# Molecular recognition of a bacterial YokE-like PH domain by a minibinder

The surface covered on this bacterial YokE-like PH domain-containing protein joins a greasy patch near the N-terminus to neighbouring strands and loops bearing tyrosines and charged side chains. The binder is an 88-residue helical miniprotein. No binder described here has been made or tested; all structures and binding effects are predictions.

Target sequence: MKKTILYRLFGIGSVPEKLRPVLDREGVVAIDEGIGGWFVAKHVNGPGKRYCHRTEGFSGCLAVTKTRVVCYTYGKRQINISVKDPKIVSLYVDTPTKQKLCISFESSNFRDGWQGVIEFQFRTDKAFLFREALAAIGAQQGTAVDAGKSDPDRLSSPSGRR

Starting binder sequence: QDDDDDFDEYSDEKKAKIAKKMLKFLEKHPGSKYSKKLAKIPKRFLDEYDASGKINSEEFRSFMKLFQYLISSNSNDEELEMLFAELQ

Folding the sequences together gives this model.
Amino acid sequence: MKKTILYRLFGIGSVPEKLRPVLDREGVVAIDEGIGGWFVAKHVNGPGKRYCHRTEGFSGCLAVTKTRVVCYTYGKRQINISVKDPKIVSLYVDTPTKQKLCISFESSNFRDGWQGVIEFQFRTDKAFLFREALAAIGAQQGTAVDAGKSDPDRLSSPSGRR
Amino acid sequence: QDDDDDFDEYSDEKKAKIAKKMLKFLEKHPGSKYSKKLAKIPKRFLDEYDASGKINSEEFRSFMKLFQYLISSNSNDEELEMLFAELQ
Repeated sequence: MKKTILYRLFGIGSVPEKLRPVLDREGVVAIDEGIGGWFVAKHVNGPGKRYCHRTEGFSGCLAVTKTRVVCYTYGKRQINISVKDPKIVSLYVDTPTKQKLCISFESSNFRDGWQGVIEFQFRTDKAFLFREALAAIGAQQGTAVDAGKSDPDRLSSPSGRR
Repeated sequence: QDDDDDFDEYSDEKKAKIAKKMLKFLEKHPGSKYSKKLAKIPKRFLDEYDASGKINSEEFRSFMKLFQYLISSNSNDEELEMLFAELQ
């Protein structure tokens, strides 16, 4: 899989240099850098923001270690969750092809005051490796959108009320 | 003390290094109708860095999106216009 232009020219989408040794000590299970794809926000609402559907390209990295799942896009941390965090079961993983990986979740599970579905659609040759790694720590198969459709009690969102 | 706080985003020094490389790339590729306008943005980031040691993270990320859009053939014109408006 070809790396993004931003990565090849400028290193945008690499794991932060100071973080890489930390991830190596944690024990890397799956990692990829300079990966492109789409960030998708579906019916997302938060403080001062409302999106019906927003799609943005990115250059980023994704890693699963024995300790965490971490994702950066454009040099900003987007996902950083311990493998022991019970919120891992709120992540959905889909691999439409061996070169496409979708990680999706309900925003409310990770950000108070937010609603809607976030998707990271990665182009990576390691899609099946990431699927296995994420499944092993408890992430669910499929997409958050599809899971919402099959839940007949939509008021019982796992983000919880008090 | 959470070591992850140091890795939340690019440092200002890293942003400046990237801005220098992007400016050099744009100067070598003047054929794009947007190259001249785009080059003003890395110059502004470098001026801000020289003056204050800081580069605004939101503006930097908006420029990364614009740059990737223009270099990649898979972006639409409406998104480009929105990104230019954000950078003005």

At the start, the binder's second and fourth helices cover target Ile5, Leu6, Leu9, Phe10 and Ile12. Its acidic first helix and the following loop reach target Arg77, and both that loop and the fourth helix meet target Tyr74. All mutations are in the binder.

1. The mutations are Tyr10→Pro and Ile18→Met, and predicted binding is greatly weakened relative to the starting design. Originally, Tyr10 in the loop lies against target Tyr74 and Gly75, while Ile18 in the second helix meets target Ile12. The mutant cannot be placed reliably on the target, so its contacts are unknown. Proline removes an aromatic ring and restricts the backbone, which could disrupt the loop, but the methionine may also contribute.

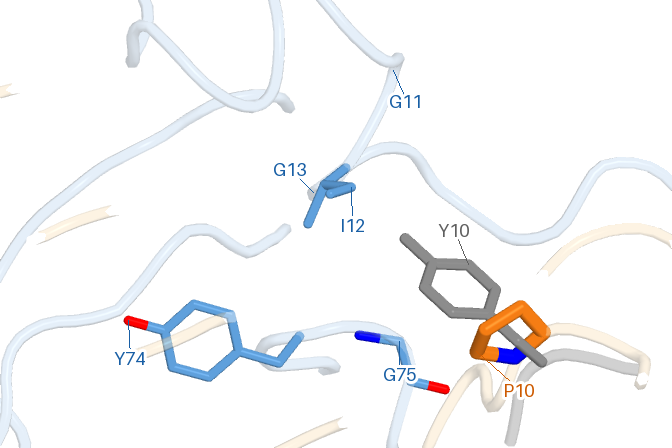
Tyr10→Pro, laid onto the earlier design's pose near target Ile12, Tyr74 and Gly75, with the old side chain gray, the new one orange and target residues blue. The close-ups each come from a single predicted structure, whose polar contacts are dashed; only those that persist from model to model count as bonds in the text.

2. In the Tyr10→Thr, Glu79→Gln mutant, predicted binding is diminished. Threonine hydrogen-bonds to the backbone of target Gly75 but gives up tyrosine's packing against Tyr74 and Gly75. Position 79, in the fifth helix, has no lasting contact in either form. The likely explanation is that the new polar bonds do not replace the surface buried by a ring.

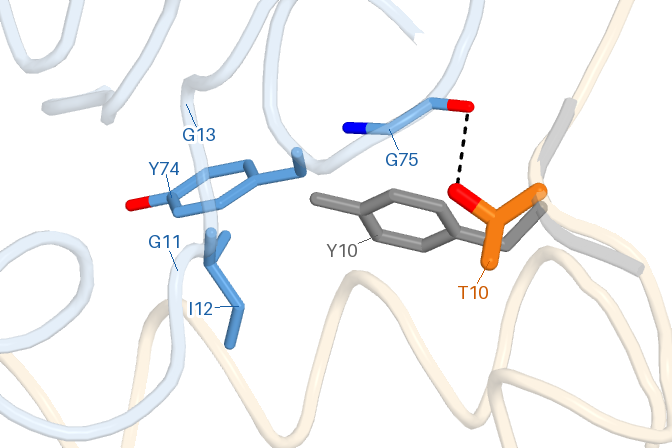
Tyr10→Thr beside target Ile12, Tyr74 and Gly75.

3. What is modelled here is Asp4→Ala with Gln68→His, and the pair appears to enhance binding. Ala4, in the first helix, loses a salt bridge to target Arg68 but keeps the backbone hydrogen bond to target Arg77. In the fourth helix, His68 retains glutamine's contacts with target Leu6 and Tyr74, including the hydrogen bond to Tyr74, and trades a bond to the target's Phe58 backbone for packing against that residue. A flat, polar ring plausibly suits this partly aromatic site. Binder Tyr10 also moves from target Tyr74 toward Ser14 and Pro16. Neither mutation is tested alone, and both are carried forward.

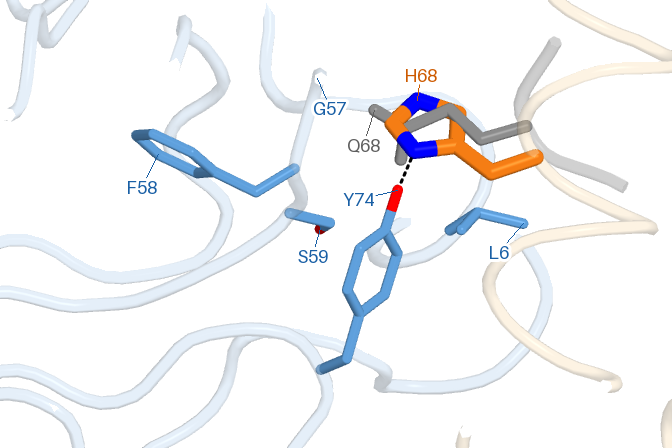
Gln68→His among target Leu6, Phe58 and Tyr74.

4. With Glu9→Ala and Lys65→Arg, predicted binding is weakened relative to the best design so far. Arg65, in the fourth helix, reproduces lysine's salt bridge to target Glu56 and its contact with Tyr74. Loop residue 9 leaves target Lys76 and settles against Pro16, Tyr72 and Gly75. Meanwhile, binder Phe7 and Asp8 lose backbone bonds to target Tyr72 and Arg77, and Asp8 loses its salt bridge to target Lys76. The loop's new contacts may come at the expense of better ones.

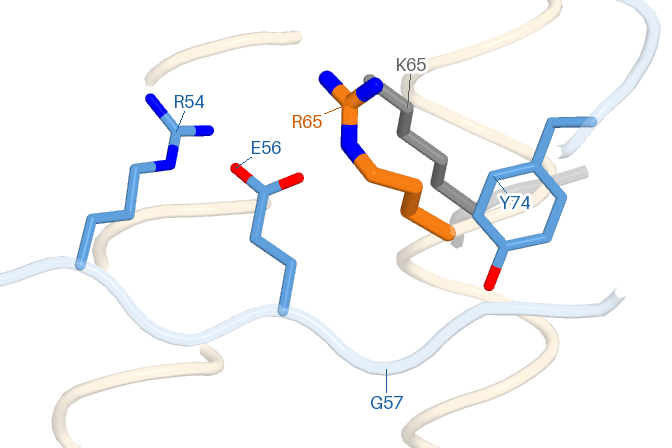
Lys65→Arg near target Arg54, Glu56 and Tyr74.

5. The Met22→Glu, Phe67→Leu mutant preserves predicted binding, and the best design so far stands. Glu22, in the second helix, still rests against target Phe10, presumably through its methylene groups. Leu67, in the fourth, keeps Phe10 but no longer reaches target Leu6. This part of the greasy patch seems tolerant of changes in shape.

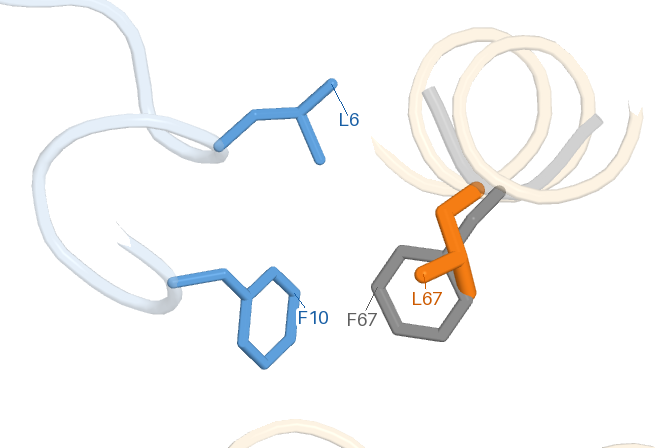
Phe67→Leu facing target Leu6 and Phe10.

6. This design models Met64→Leu and Ile71→Leu, both in the fourth helix, and they appear to enhance binding. Leu64 keeps methionine's partners, target Ile12 and Tyr74, while Leu71 keeps target Ile5 and loses Leu6. Nearby, binder His68 gains contact with target Gly57 and a hydrogen bond to the Phe58 backbone. Binder Tyr10 returns to target Tyr74, releasing its bonds to Gly13 and Ser14. Leucine is less flexible than methionine and favors a helix more than isoleucine does, so the pair may seat the helix better. Both mutations are kept.

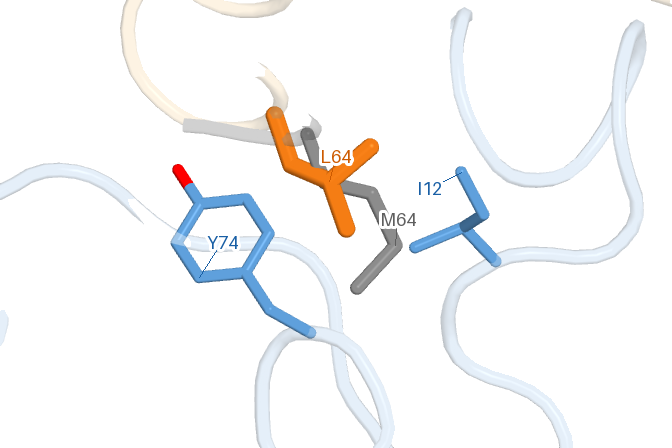
Met64→Leu with target Ile12 and Tyr74.

7. For Met22→Ala with Lys65→Arg, the prediction is weaker binding than in the best design so far. Alanine only grazes target Phe10, which methionine covers. Arg65 again keeps the salt bridge to target Glu56, while binder His68 exchanges its contacts with target Gly57 and the Phe58 backbone for a hydrogen bond to Tyr74. Since glutamate is tolerated at position 22, length may matter there more than hydrophobicity, although the arginine could equally be responsible.

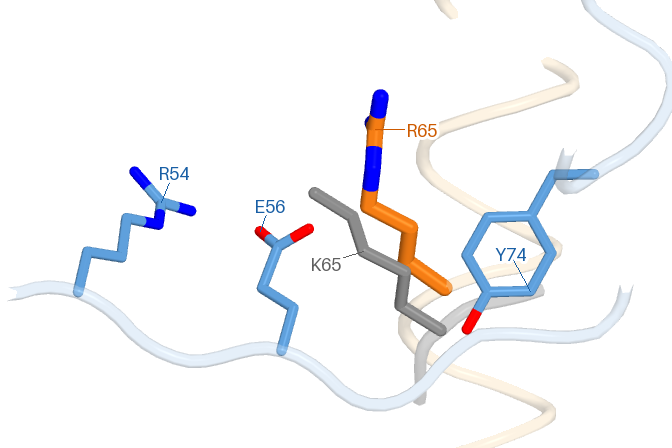
Lys65→Arg alongside target Arg54, Glu56 and Tyr74.

8. In the Ala4→Lys, Asp8→Phe mutant, computed binding is diminished. Asp8, in the loop, forms salt bridges with target Lys76 and Arg77 and a backbone hydrogen bond with Arg77. Phenylalanine loses all of these and merely brushes target Tyr72 and Gly75, while Lys4 gives up alanine's faint contact with Arg77. Removing an acid and adding a base probably makes the segment a poorer match for this positively charged edge.

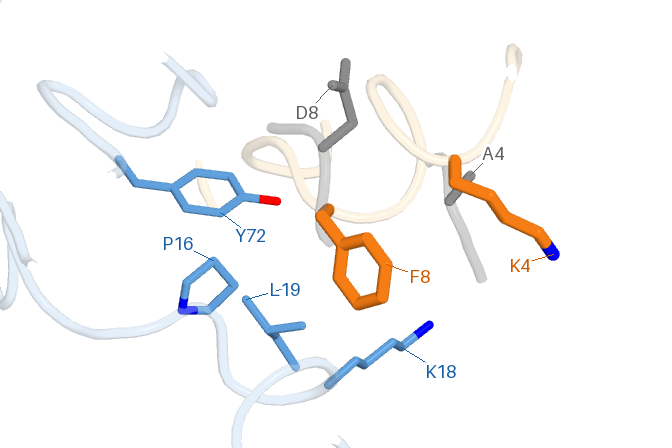
Asp8→Phe and Ala4→Lys, with the old binder laid onto the new pose near target Pro16, Lys18, Leu19 and Tyr72.

9. Phe7→Tyr and Lys21→Ala are modelled together and appear to leave binding unaffected, so neither is adopted. In the loop, Tyr7 keeps the contacts with target Lys18 and Leu19 and the backbone bond to Tyr72, adding Pro16 and a hydrogen bond to the Lys18 backbone. Ala21, in the second helix, still touches target Phe10. The added contacts bring no evident gain, unless shortening residue 21 offsets one.

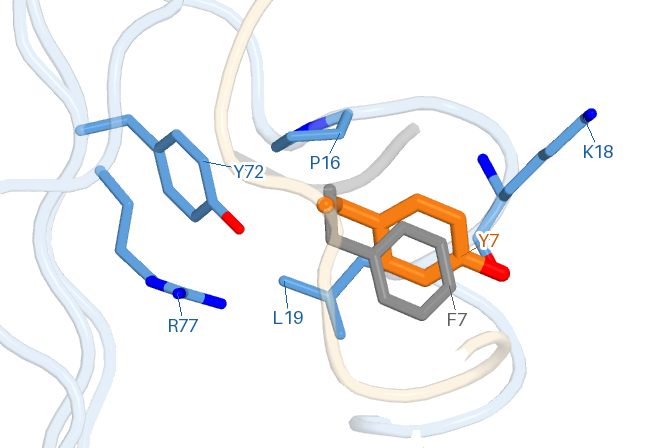
Phe7→Tyr beside target Pro16, Lys18, Leu19 and Tyr72.

10. With Glu9→Asp and His68→Met, predicted binding is essentially unchanged, and the best design so far remains. Asp9 lies against target Lys76, which glutamate only skims. Met68 loses histidine's contact with target Gly57 and its bond to the Phe58 backbone, but keeps Leu6, Phe58 and Tyr74 and adds Thr4. Filling this site may therefore matter more than making a particular hydrogen bond.

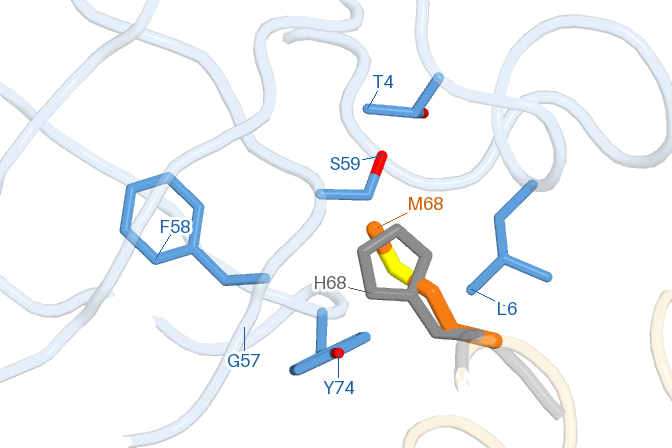
His68→Met among target Thr4, Leu6, Phe58 and Tyr74.

11. The Phe7→Asn, Lys65→Arg mutant shows diminished predicted binding. Asn7 abandons target Lys18, Leu19 and Tyr72 and hydrogen-bonds to Arg77 instead. The binder shifts, and its Asp8 loses its bonds to target Lys76 and Arg77, although Arg65 still pairs with target Glu56. A displaced loop is a plausible cause. However, all three designs with Arg65 fare worse, and none separates it from its companion mutation.

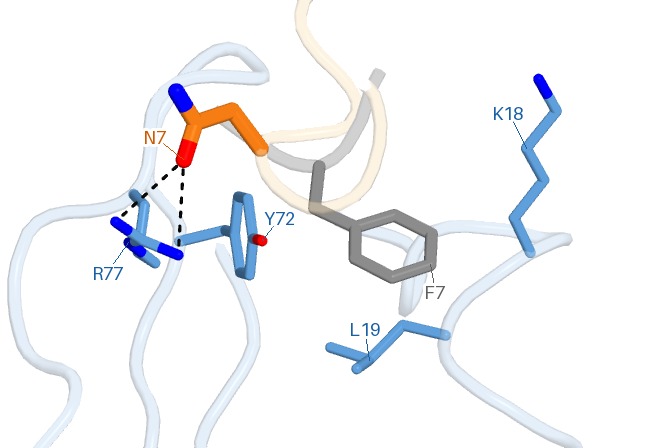
Phe7→Asn near target Lys18, Leu19, Tyr72 and Arg77.

12. Modelled here are Arg61→Phe and Leu64→Phe, both in the fourth helix, and they appear to impair binding severely. Phe61 lies against target Tyr74 and Lys76 but cannot make arginine's hydrogen bonds to Thr73. Phe64 keeps target Ile12 and loses Tyr74. Binder Tyr10 also leaves target Tyr74, and binder Asp8 loses its salt bridge to target Lys76. Two rigid rings probably crowd a region that arginine and leucine fit well.

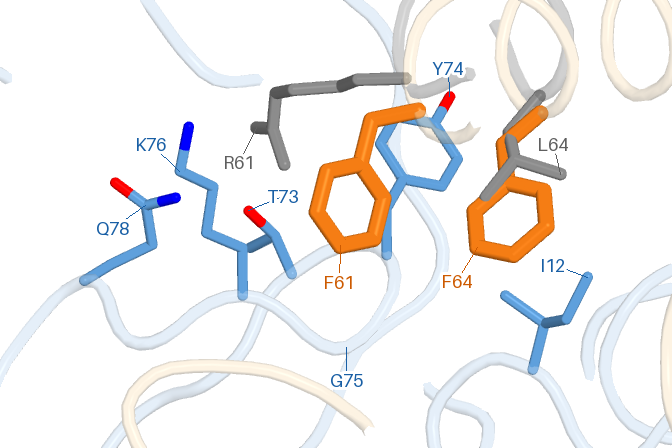
Arg61→Phe and Leu64→Phe around target Ile12, Thr73, Tyr74 and Lys76.

13. Ala4→Val with Phe7→Gln leaves predicted binding about level with the best design so far, and is not retained. Val4 has no persistent contact, where alanine grazes target Arg77. Gln7 loses the packing against target Lys18 and Leu19 but, unlike asparagine, keeps the backbone hydrogen bond to Tyr72. The backbone's position thus seems more important here than the aromatic ring.

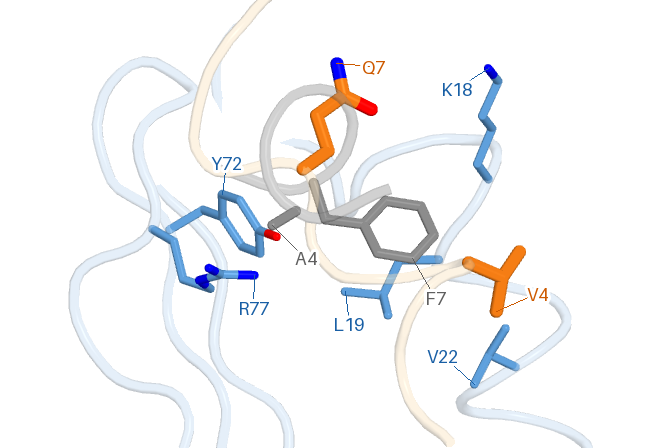
Phe7→Gln and Ala4→Val near target Lys18, Leu19, Tyr72 and Arg77.

14. In the Asp3→Glu, Ser72→Glu mutant, predicted binding is enhanced. Neither original residue holds a contact with the target. Glu3, in the first helix, just reaches target Arg25. Glu72, in the fourth, rests against target Ile5 and hydrogen-bonds to its backbone, while binder Leu71 regains target Leu6. Ile5 lies at the start of a helix, where exposed backbone amides suit a carboxylate beyond serine's reach. Glu72 is thus the likelier contributor, though it is not tested alone. Both mutations are carried forward.

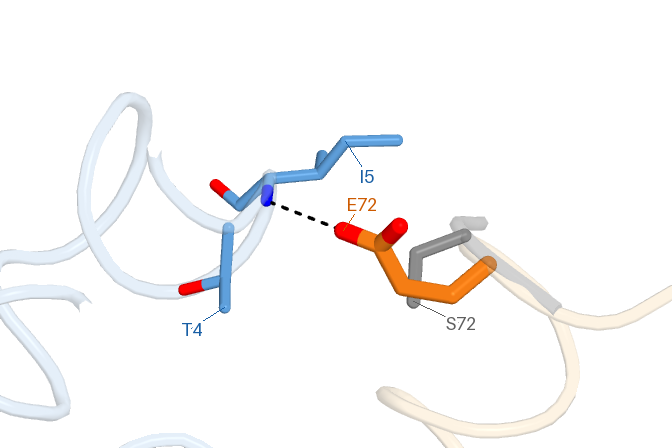
Ser72→Glu next to target Thr4 and Ile5.

15. The modelled pair Ile18→Arg and Lys40→Arg appears to impair binding. Arg18 keeps the contact with target Ile12 and adds a hydrogen bond to the Phe10 backbone, while position 40, in the third helix, stays out of contact. Despite these and other new contacts, binder Phe7 and Asp8 lose their backbone bonds to target Tyr72 and Arg77, and Asp8 its salt bridge to target Lys76. Accommodating a long, charged residue at the greasy patch may pull the loop out of register.

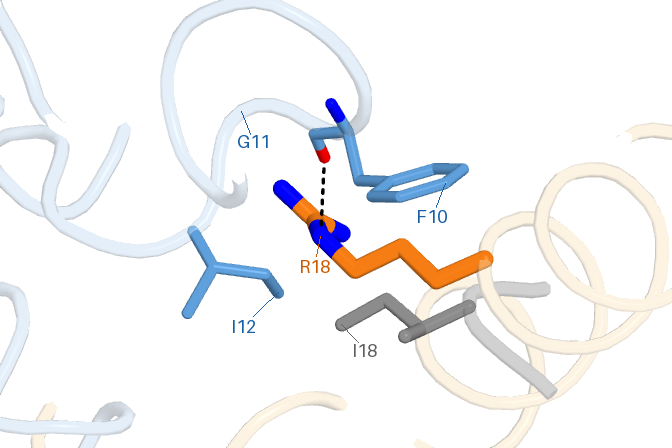
Ile18→Arg beside target Phe10, Gly11 and Ile12.

16. With Phe7→Leu and Phe84→Leu, predicted binding is about the same as in the best design so far, which stands. Leu7 keeps target Lys18 and the backbone bond to Tyr72 but loses Pro16 and Leu19. Leu84 brings the fifth helix against target Arg8 and Leu9, which phenylalanine does not engage, while binder Asp5 loses a salt bridge to target Arg77. The gains and losses may cancel.

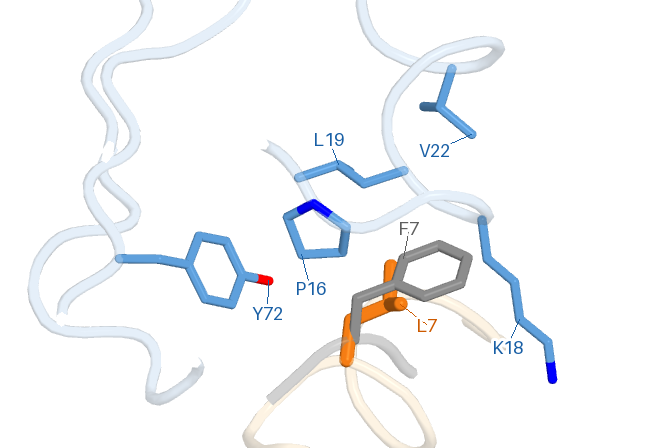
Phe7→Leu near target Pro16, Lys18, Leu19 and Tyr72.

17. The Phe7→Leu, Asp77→Glu mutant preserves predicted binding and is not adopted. Leu7 loses target Pro16 but holds Lys18, Leu19 and the bond to Tyr72. In the fifth helix, binder Glu77 forms salt bridges with target Lys2 and Arg8 where aspartate has none, and binder Asp5 again releases target Arg77. Exposed salt bridges compete with water, which may explain why the new ones yield no net benefit.

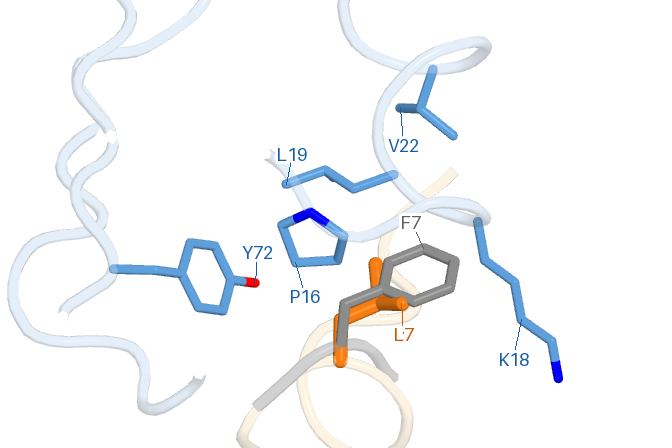
Phe7→Leu with target Pro16, Lys18, Leu19 and Tyr72.

The best design overall is design 14, which carries Asp3→Glu, Asp4→Ala, Met64→Leu, Gln68→His, Ile71→Leu and Ser72→Glu. It is predicted to bind far better than the starting design, with a confidently modelled interface.

Final binder sequence: QDEADDFDEYSDEKKAKIAKKMLKFLEKHPGSKYSKKLAKIPKRFLDEYDASGKINSEEFRSFLKLFHYLLESNSNDEELEMLFAELQ

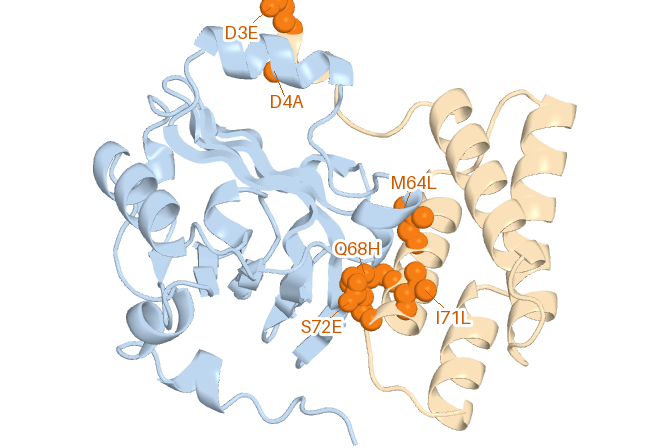
The whole final complex, with the target pale blue, the binder pale orange and side chains that differ from the start as orange spheres.

Because the mutations come in pairs, preferences at single positions remain inferences. For this target, the predictions favor nonpolar cover over the N-terminal patch, supplied by binder Ile18, Met22, Phe25, Phe67 and Leu71, with some latitude at 22 and 67. Around target Tyr74, they favor an aromatic residue at binder position 10, arginine at 61, leucine at 64 and histidine or methionine at 68. Binder Lys65 pairs with target Glu56, and Glu72 suits the exposed backbone of target Ile5.

The predictions also favor keeping the binder's loop in register, with an acid at position 8 facing target Lys76 and Arg77 and the backbone of residue 7 bonded to target Tyr72. Phenylalanine, tyrosine, leucine and glutamine all support that bond. They disfavor designs with proline or threonine at 10, paired aromatic rings at 61 and 64, arginine at 18 or 65, or new contacts gained by displacing the loop's backbone bonds.